# Designing a minibinder against a CBM-cenC domain-containing protein

The target is a CBM-cenC domain-containing protein from Hymenobacter.

Target sequence: MKPLSLFAAVAFVTTLGSCSKDSSANLPEGTVTYNNFENVQGWGGANEPSVTTERAHSGKYSVITKPELDFGYTYVNTLGQMTGGKPKKITVSGWAWVPDKDANAALVVDIKHSPANGSQVFYGLLEMGRNVKKFGDWQEVNKTFDLPDSIASGNLCKVYMWRGSSPRPVYLDDVSIKIEK

Starting binder sequence: MSEEEKKMKEIIELILKYKKKGDDFTYKFLEPNQDGNPVFMIYTKNGDSEAFELDELEKEKLKKLLK

The predicted pose of the binder on its target:
Amino acid sequence: MKPLSLFAAVAFVTTLGSCSKDSSANLPEGTVTYNNFENVQGWGGANEPSVTTERAHSGKYSVITKPELDFGYTYVNTLGQMTGGKPKKITVSGWAWVPDKDANAALVVDIKHSPANGSQVFYGLLEMGRNVKKFGDWQEVNKTFDLPDSIASGNLCKVYMWRGSSPRPVYLDDVSIKIEK
Amino acid sequence: MSEEEKKMKEIIELILKYKKKGDDFTYKFLEPNQDGNPVFMIYTKNGDSEAFELDELEKEKLKKLLK
Repeated sequence: MKPLSLFAAVAFVTTLGSCSKDSSANLPEGTVTYNNFENVQGWGGANEPSVTTERAHSGKYSVITKPELDFGYTYVNTLGQMTGGKPKKITVSGWAWVPDKDANAALVVDIKHSPANGSQVFYGLLEMGRNVKKFGDWQEVNKTFDLPDSIASGNLCKVYMWRGSSPRPVYLDDVSIKIEK
Repeated sequence: MSEEEKKMKEIIELILKYKKKGDDFTYKFLEPNQDGNPVFMIYTKNGDSEAFELDELEKEKLKKLLK
């Protein structure tokens, strides 16, 4: 004999809690990688200078760029290792903390011919200061890029945070890369 | 056609496309990226943007063209 109200109460609590740190299980279809910077596998190493505890959207850590640190943690992989088929689109997303309109750092999508040949195949930017709805608060940002027909499985894809000319610190957390065929 | 020539043709065609539509656009040359290369941005009034990684020769050619 099981009261229906107990089951409903448990489901309600777990539903509210599902928006917490365990977001990898709820990622959109086609997600290649997700990085909350608590586990930096595939994004360099645990001692990357841009990893900070100053603020975070989730957990303890996020990635920072600032005047003395132009680049954030870089995801690097060939397209063939990222996906099994020829992609048409790549979507990058994350949570950005941008202090004001002048602090316009970017998330870069850079696709080169190969690890040995740096000729450009694709280059795109998600400008965080142009995409947040509110400054001084964590805001979700995303951008979808249409990839050229000339991409190939051996192409080297890099996704990284770039300060550009921002005069103040900008933070990024919970970065995800999604491929659409 | 060389890869440099294809990129420059693409940028020029995009600028002409926006001018033909009567769209206002702005542009910006950004600081060097992670590879030390200049980046060229085109912005439309609708908030769309496109980025192009350049070398220094391409940057100088675009500066002359856009004068």

Every structure and every effect on binding described here is a computational prediction, not a measurement.

## Round 1

Binding is evaluated for methionine in place of the binder's Gln34, and the swap is predicted to help. In this loop, glutamine lies against the target's Phe71 and Tyr160 and hydrogen-bonds to Thr74, Lys158 and Tyr160. Methionine keeps only the aromatic contacts, and the binder's Asp35 loses a salt bridge to the target's Lys158. A flexible, nonpolar side chain may suit the two rings well enough to outweigh those losses. Met34 is carried forward.

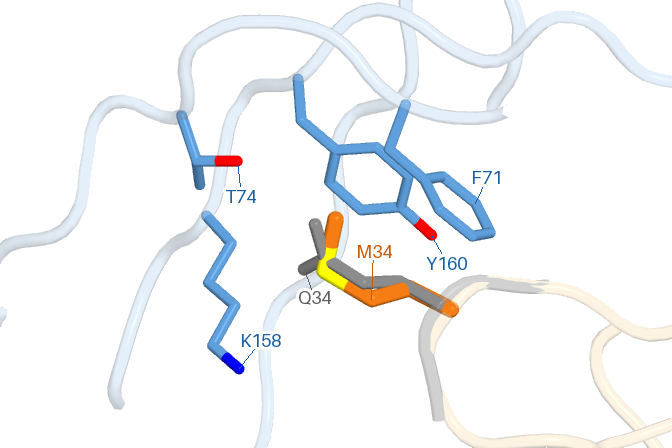
Methionine (orange) in place of the binder's Gln34 (gray), with the target's Phe71, Thr74, Lys158 and Tyr160 in blue. Dashes in these pictures mark polar contacts in a single prediction; a bond that most other predictions lack is treated as absent in the text.

## Round 2

With glycine in place of the binder's Asn33, predicted binding seems weaker than for the best design so far. From the same loop, asparagine hydrogen-bonds to the target's Tyr123 and rests on Trp162. Glycine merely grazes Phe71 and Trp162, and having no side chain, it may also loosen the loop. Asn33 stays.

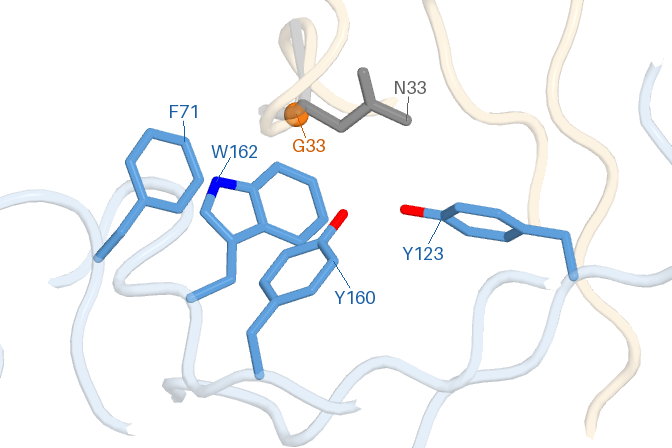
Glycine in place of Asn33, near the target's Phe71, Tyr123, Tyr160 and Trp162.

## Round 3

Aspartate in place of the binder's Leu30 probably improves binding, according to the prediction. Leucine at this loop position contacts the target's Trp162. Aspartate keeps that contact, adds Gly164 and hydrogen-bonds to both the backbone and the side chain of Ser165, a plausible source of the gain. Elsewhere, the binder's Asp35 regains its bridge to the target's Lys158, and the binder's Glu53 forms a hydrogen bond to the target's Gln120. Asp30 is kept.

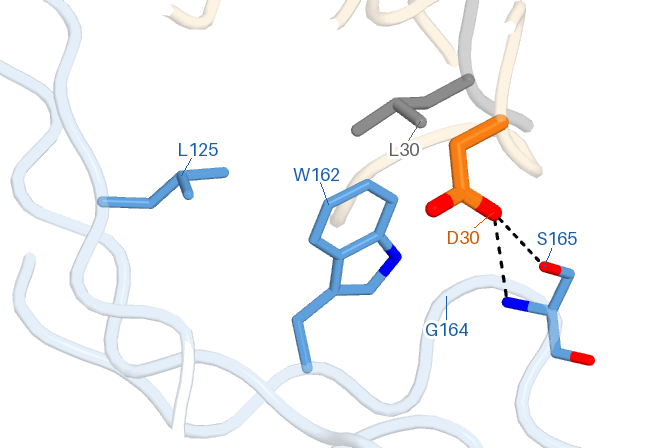
Aspartate in place of Leu30, with the target's Leu125, Trp162, Gly164 and Ser165.

## Round 4

It would seem that methionine in place of the binder's Asp35 leaves predicted affinity much lower. This loop aspartate forms salt bridges with the target's Lys112 and Lys158, despite lying near the negative Asp110. The variant cannot be placed reliably on the target, so its contacts are unknown, but the missing charge is a likely cause. Asp35 is retained.

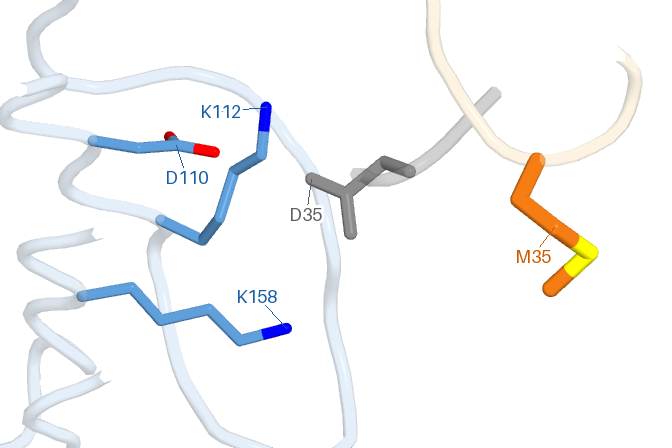
Methionine in place of Asp35, overlaid on the earlier design's pose beside the target's Asp110, Lys112 and Lys158.

## Round 5

Phenylalanine in place of the binder's Val39, once evaluated, hurts predicted binding badly. Valine projects from the second strand onto the target's Tyr123 and Trp162. No trustworthy complex emerges with phenylalanine, perhaps because its ring is too large for the space valine fills. The swap is dropped.

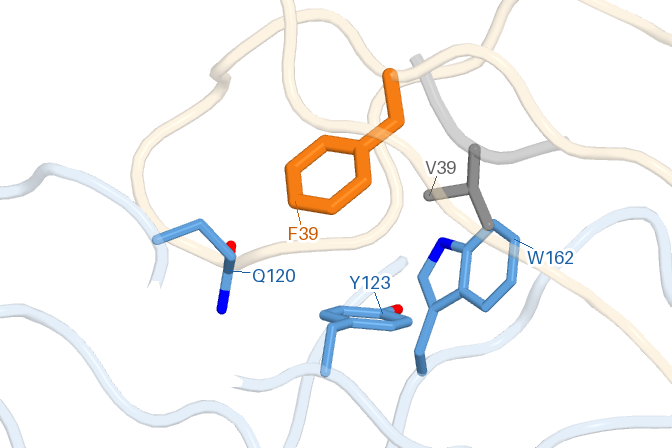
Phenylalanine in place of Val39, with the target's Gln120, Tyr123 and Trp162.

## Round 6

With valine in place of the binder's Gly47, computed binding seems stronger than for the best design so far. Both residues only brush the target's Arg130, so the effect is probably indirect, perhaps through the shape of this loop. The binder's Thr44 gains a backbone hydrogen bond to Arg130, its Asp48 a salt bridge to the same arginine, and its Lys28 a bridge to the target's Glu127. Meanwhile, the binder's Tyr43 leaves Glu127 and its Asp35 leaves the target's Lys158. Val47 is carried forward.

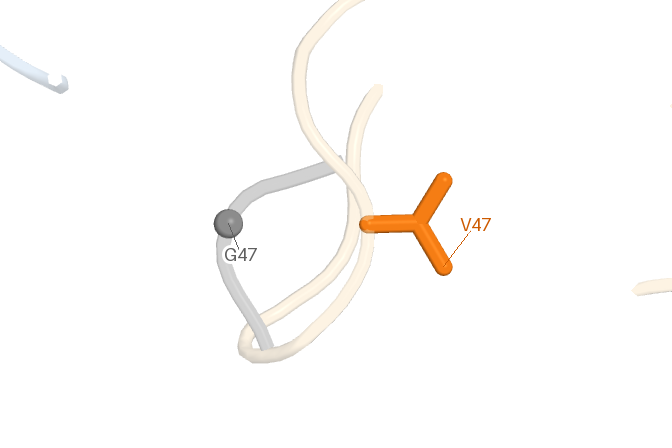
Valine in place of Gly47, with the old binder overlaid on the new pose and no target residue near enough to draw.

## Round 7

Histidine in place of the binder's Tyr43 probably makes no real difference to predicted binding. Tyrosine, on the second strand, lies against the target's Arg130. Histidine does too, and also contacts and hydrogen-bonds to Glu127. However, the salt bridges from the binder's Lys28 and Asp48 to those two target residues disappear, so gains and losses may cancel. Tyr43 remains.

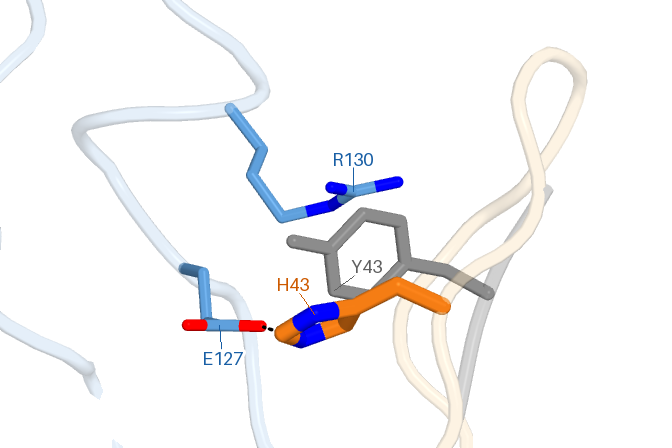
Histidine in place of Tyr43, beside the target's Glu127 and Arg130.

## Round 8

Aspartate in place of the binder's Glu31 would seem to leave computed affinity far lower. Both loop residues carry the same charge and rest against the target's Gly164 and Ser165. Farther away, the binder's Met41 loses contact with the target's Glu127 and Trp162. Side-chain length may matter, but the contacts do not readily explain so large a drop. Glu31 stays.

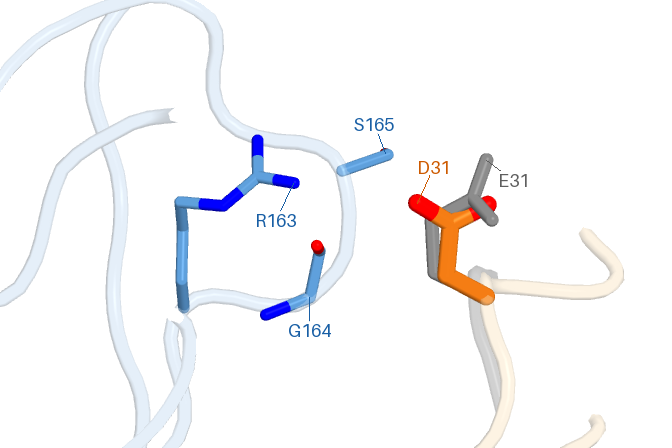
Aspartate in place of Glu31, with the target's Arg163, Gly164 and Ser165.

## Round 9

Binding is evaluated for alanine in place of the binder's Met34, which is predicted to hurt it. Like methionine, alanine touches the target's Phe71 and Tyr160 and makes a backbone hydrogen bond to Tyr160. Its single methyl group presumably covers less of the rings. The binder's Met41 also slips away from the target's Glu127. Met34 is retained.

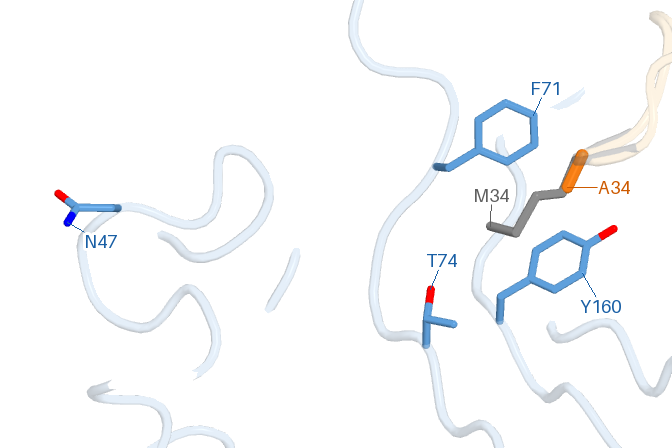
Alanine in place of Met34, with the target's Asn47, Phe71, Thr74 and Tyr160.

## Round 10

With histidine in place of the binder's Asp35, modelled binding seems much weaker than for the best design so far. Histidine hydrogen-bonds to the target's Asp110 and leans on Lys112, but the salt bridge to that lysine is gone, as is the backbone bond from the binder's Met34 to the target's Tyr160. Together with round 4, this suggests that negative charge matters here more than relief from repulsion by Asp110. Asp35 stays.

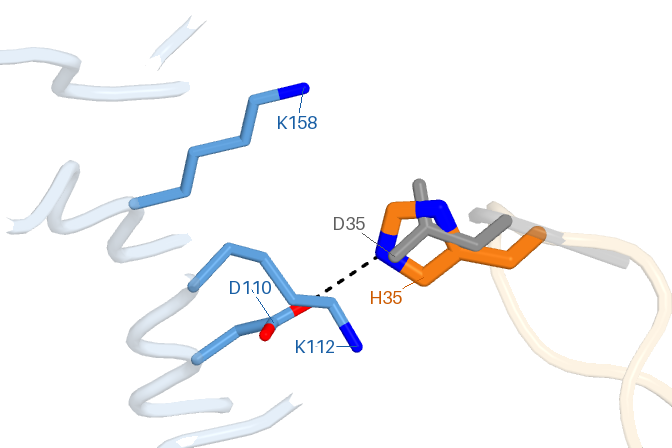
Histidine in place of Asp35, among the target's Asp110, Lys112 and Lys158.

## Round 11

Isoleucine in place of the binder's Met34 probably impairs binding, the prediction indicates. It keeps methionine's contacts with the target's Phe71 and Tyr160, but its branched shape may seat the binder differently. The binder's Lys28 and Asp48 lose their bridges to the target's Glu127 and Arg130, and Asp48 comes close to the similarly charged Glu127. Nonpolar character alone appears insufficient, and the swap is dropped.

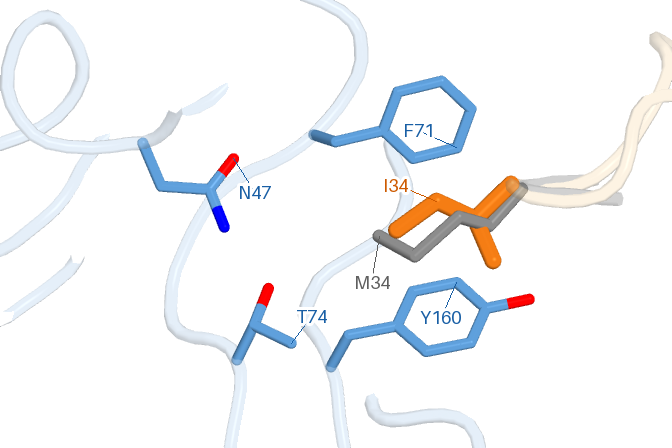
Isoleucine in place of Met34, near the target's Asn47, Phe71, Thr74 and Tyr160.

## Round 12

It would seem that leucine in place of the binder's Glu31 leaves predicted affinity sharply lower. Contact with the target's Gly164 and Ser165 persists, but the binder's Lys28 and Asp48 each lose a salt bridge, and its Met41 leaves the target's Trp162. Since aspartate also fares poorly, the position may need both glutamate's reach and its charge, although the local contacts do not show why. Glu31 is kept.

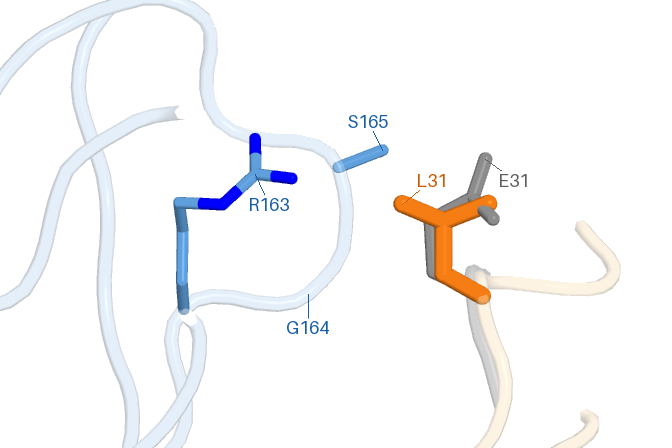
Leucine in place of Glu31, beside the target's Arg163, Gly164 and Ser165.

## Round 13

Glutamate in place of the binder's Thr44, once evaluated, hurts computed binding. This loop threonine makes a backbone hydrogen bond to the target's Arg130, whereas glutamate finds no lasting partner. The binder's Val47 takes up a backbone bond to that arginine, but its Lys28 and Asp48 each lose a salt bridge. Threonine may help hold the loop in shape, and it remains.

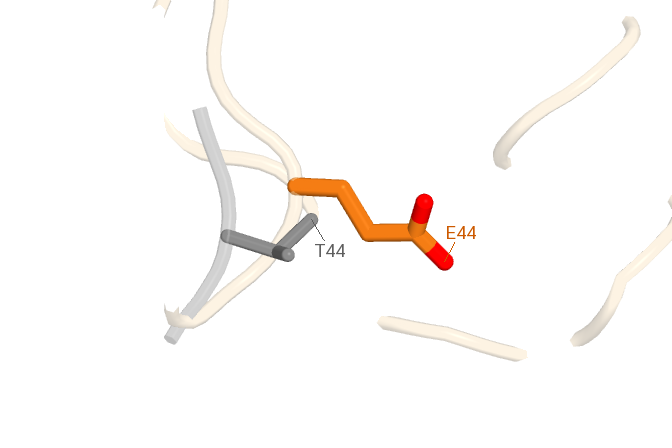
Glutamate in place of Thr44, with no target residue close enough to draw.

## Round 14

With aspartate in place of the binder's Met34, predicted binding seems far weaker than for the best design so far. The variant yields no dependable complex. Methionine sits against the target's Phe71 and Tyr160, where a short, charged side chain would probably shed water with little in return. Met34 stays.

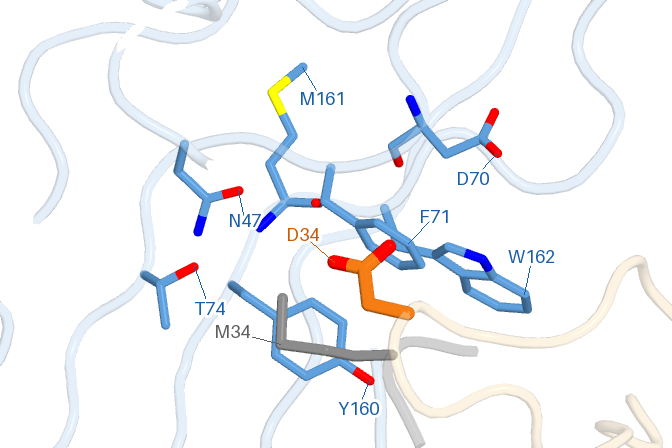
Aspartate in place of Met34, overlaid on the earlier design's pose near the target's Phe71, Thr74, Tyr160 and Trp162.

## Round 15

Proline in place of the binder's Asp48 is expected to impair binding severely. From its loop, aspartate forms salt bridges to the target's Arg130 and Lys143 and a hydrogen bond to Asn131. Proline holds no consistent contact, and the binder's Ser49 loses its backbone bond to Lys143. Lost charge and a constrained backbone may both contribute. Asp48 is retained.

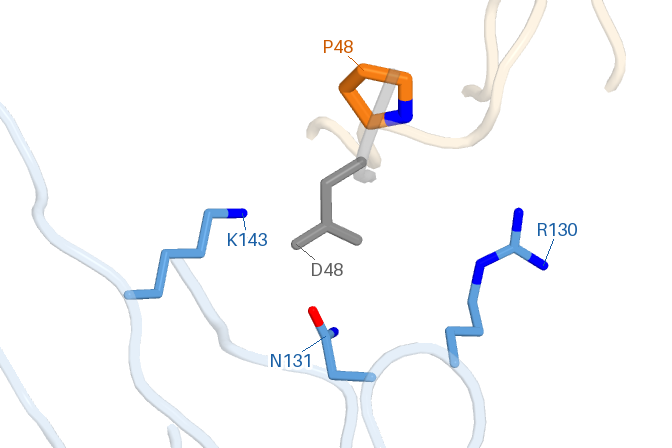
Proline in place of Asp48, with the target's Arg130, Asn131 and Lys143.

## Round 16

Lysine in place of the binder's Met34 would seem to leave computed affinity much lower. Again, no reliable placement emerges to compare with methionine's fit on the target's Phe71 and Tyr160. Lysine is similarly long and flexible, so its charge is the likely problem, possibly worsened by the target's nearby Lys158. With aspartate also disfavored, the site appears to prefer a neutral residue. Met34 is kept.

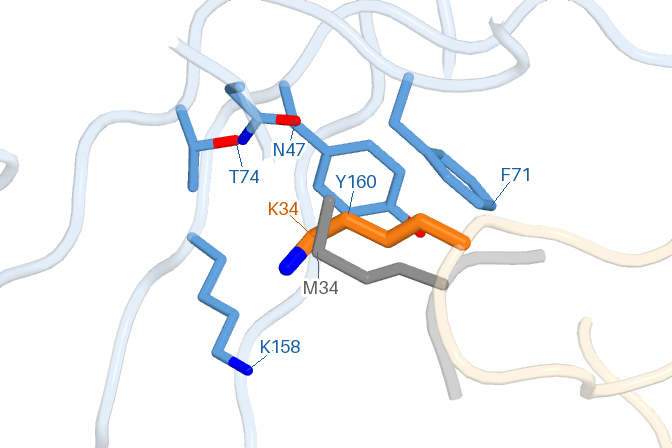
Lysine in place of Met34, overlaid on the earlier design's pose near the target's Phe71, Thr74, Lys158 and Tyr160.

## Round 17

Binding is evaluated for isoleucine in place of the binder's Met41, and the swap is predicted to help. On the second strand, methionine contacts the target's Leu125, Glu127 and Trp162. Isoleucine keeps the two nonpolar partners and gives up Glu127. Its branched side chain suits strands and may fit this patch more firmly. Ile41 is carried forward.

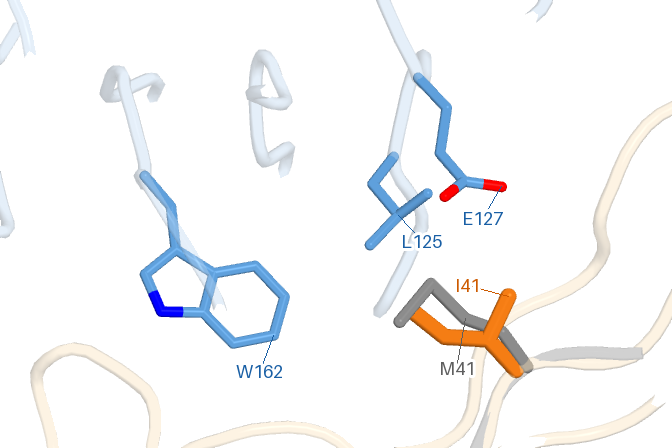
Isoleucine in place of Met41, with the target's Leu125, Glu127 and Trp162.

## The resulting design

The best design overall combines Asp30, Met34, Ile41 and Val47. It is predicted to bind far better than the starting design, with a confidently modelled interface.

Final binder sequence: MSEEEKKMKEIIELILKYKKKGDDFTYKFDEPNMDGNPVFIIYTKNVDSEAFELDELEKEKLKKLLK

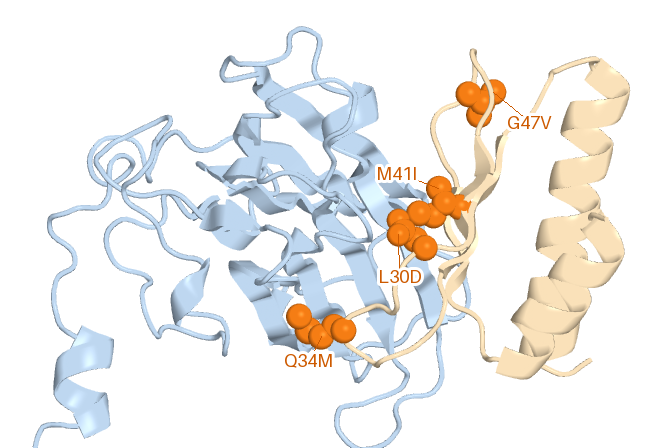
The whole final complex, with the target pale blue, the binder pale orange and the side chains that differ from the start as orange spheres.

## What this target wants from a binder

The predictions favor compact, nonpolar side chains on the binder's strands: Val39, Ile41 and Ala51 together cover the target's Tyr123, Leu125 and Trp162. Against the target's Phe71 and Tyr160, binder position 34 does best with methionine, which is long, unbranched and neutral.

Polar contacts surround this core. The predictions favor the binder's Asp35 facing the target's Lys112, Asp48 facing Arg130 and Lys143, Asp30 bonding to Ser165, and Asn33 bonding to Tyr123. They also favor keeping the binder's Glu31 and Thr44, while Val47 seems to help indirectly. Binder position 43 accepts tyrosine or histidine.

The changes to avoid in the binder, on these predictions, are a bulky ring at 39, a charged, tiny or branched residue at 34, glycine at 33, and loss of the aspartate at 35 or 48. Even a conservative swap deserves caution, as aspartate in place of Glu31 shows.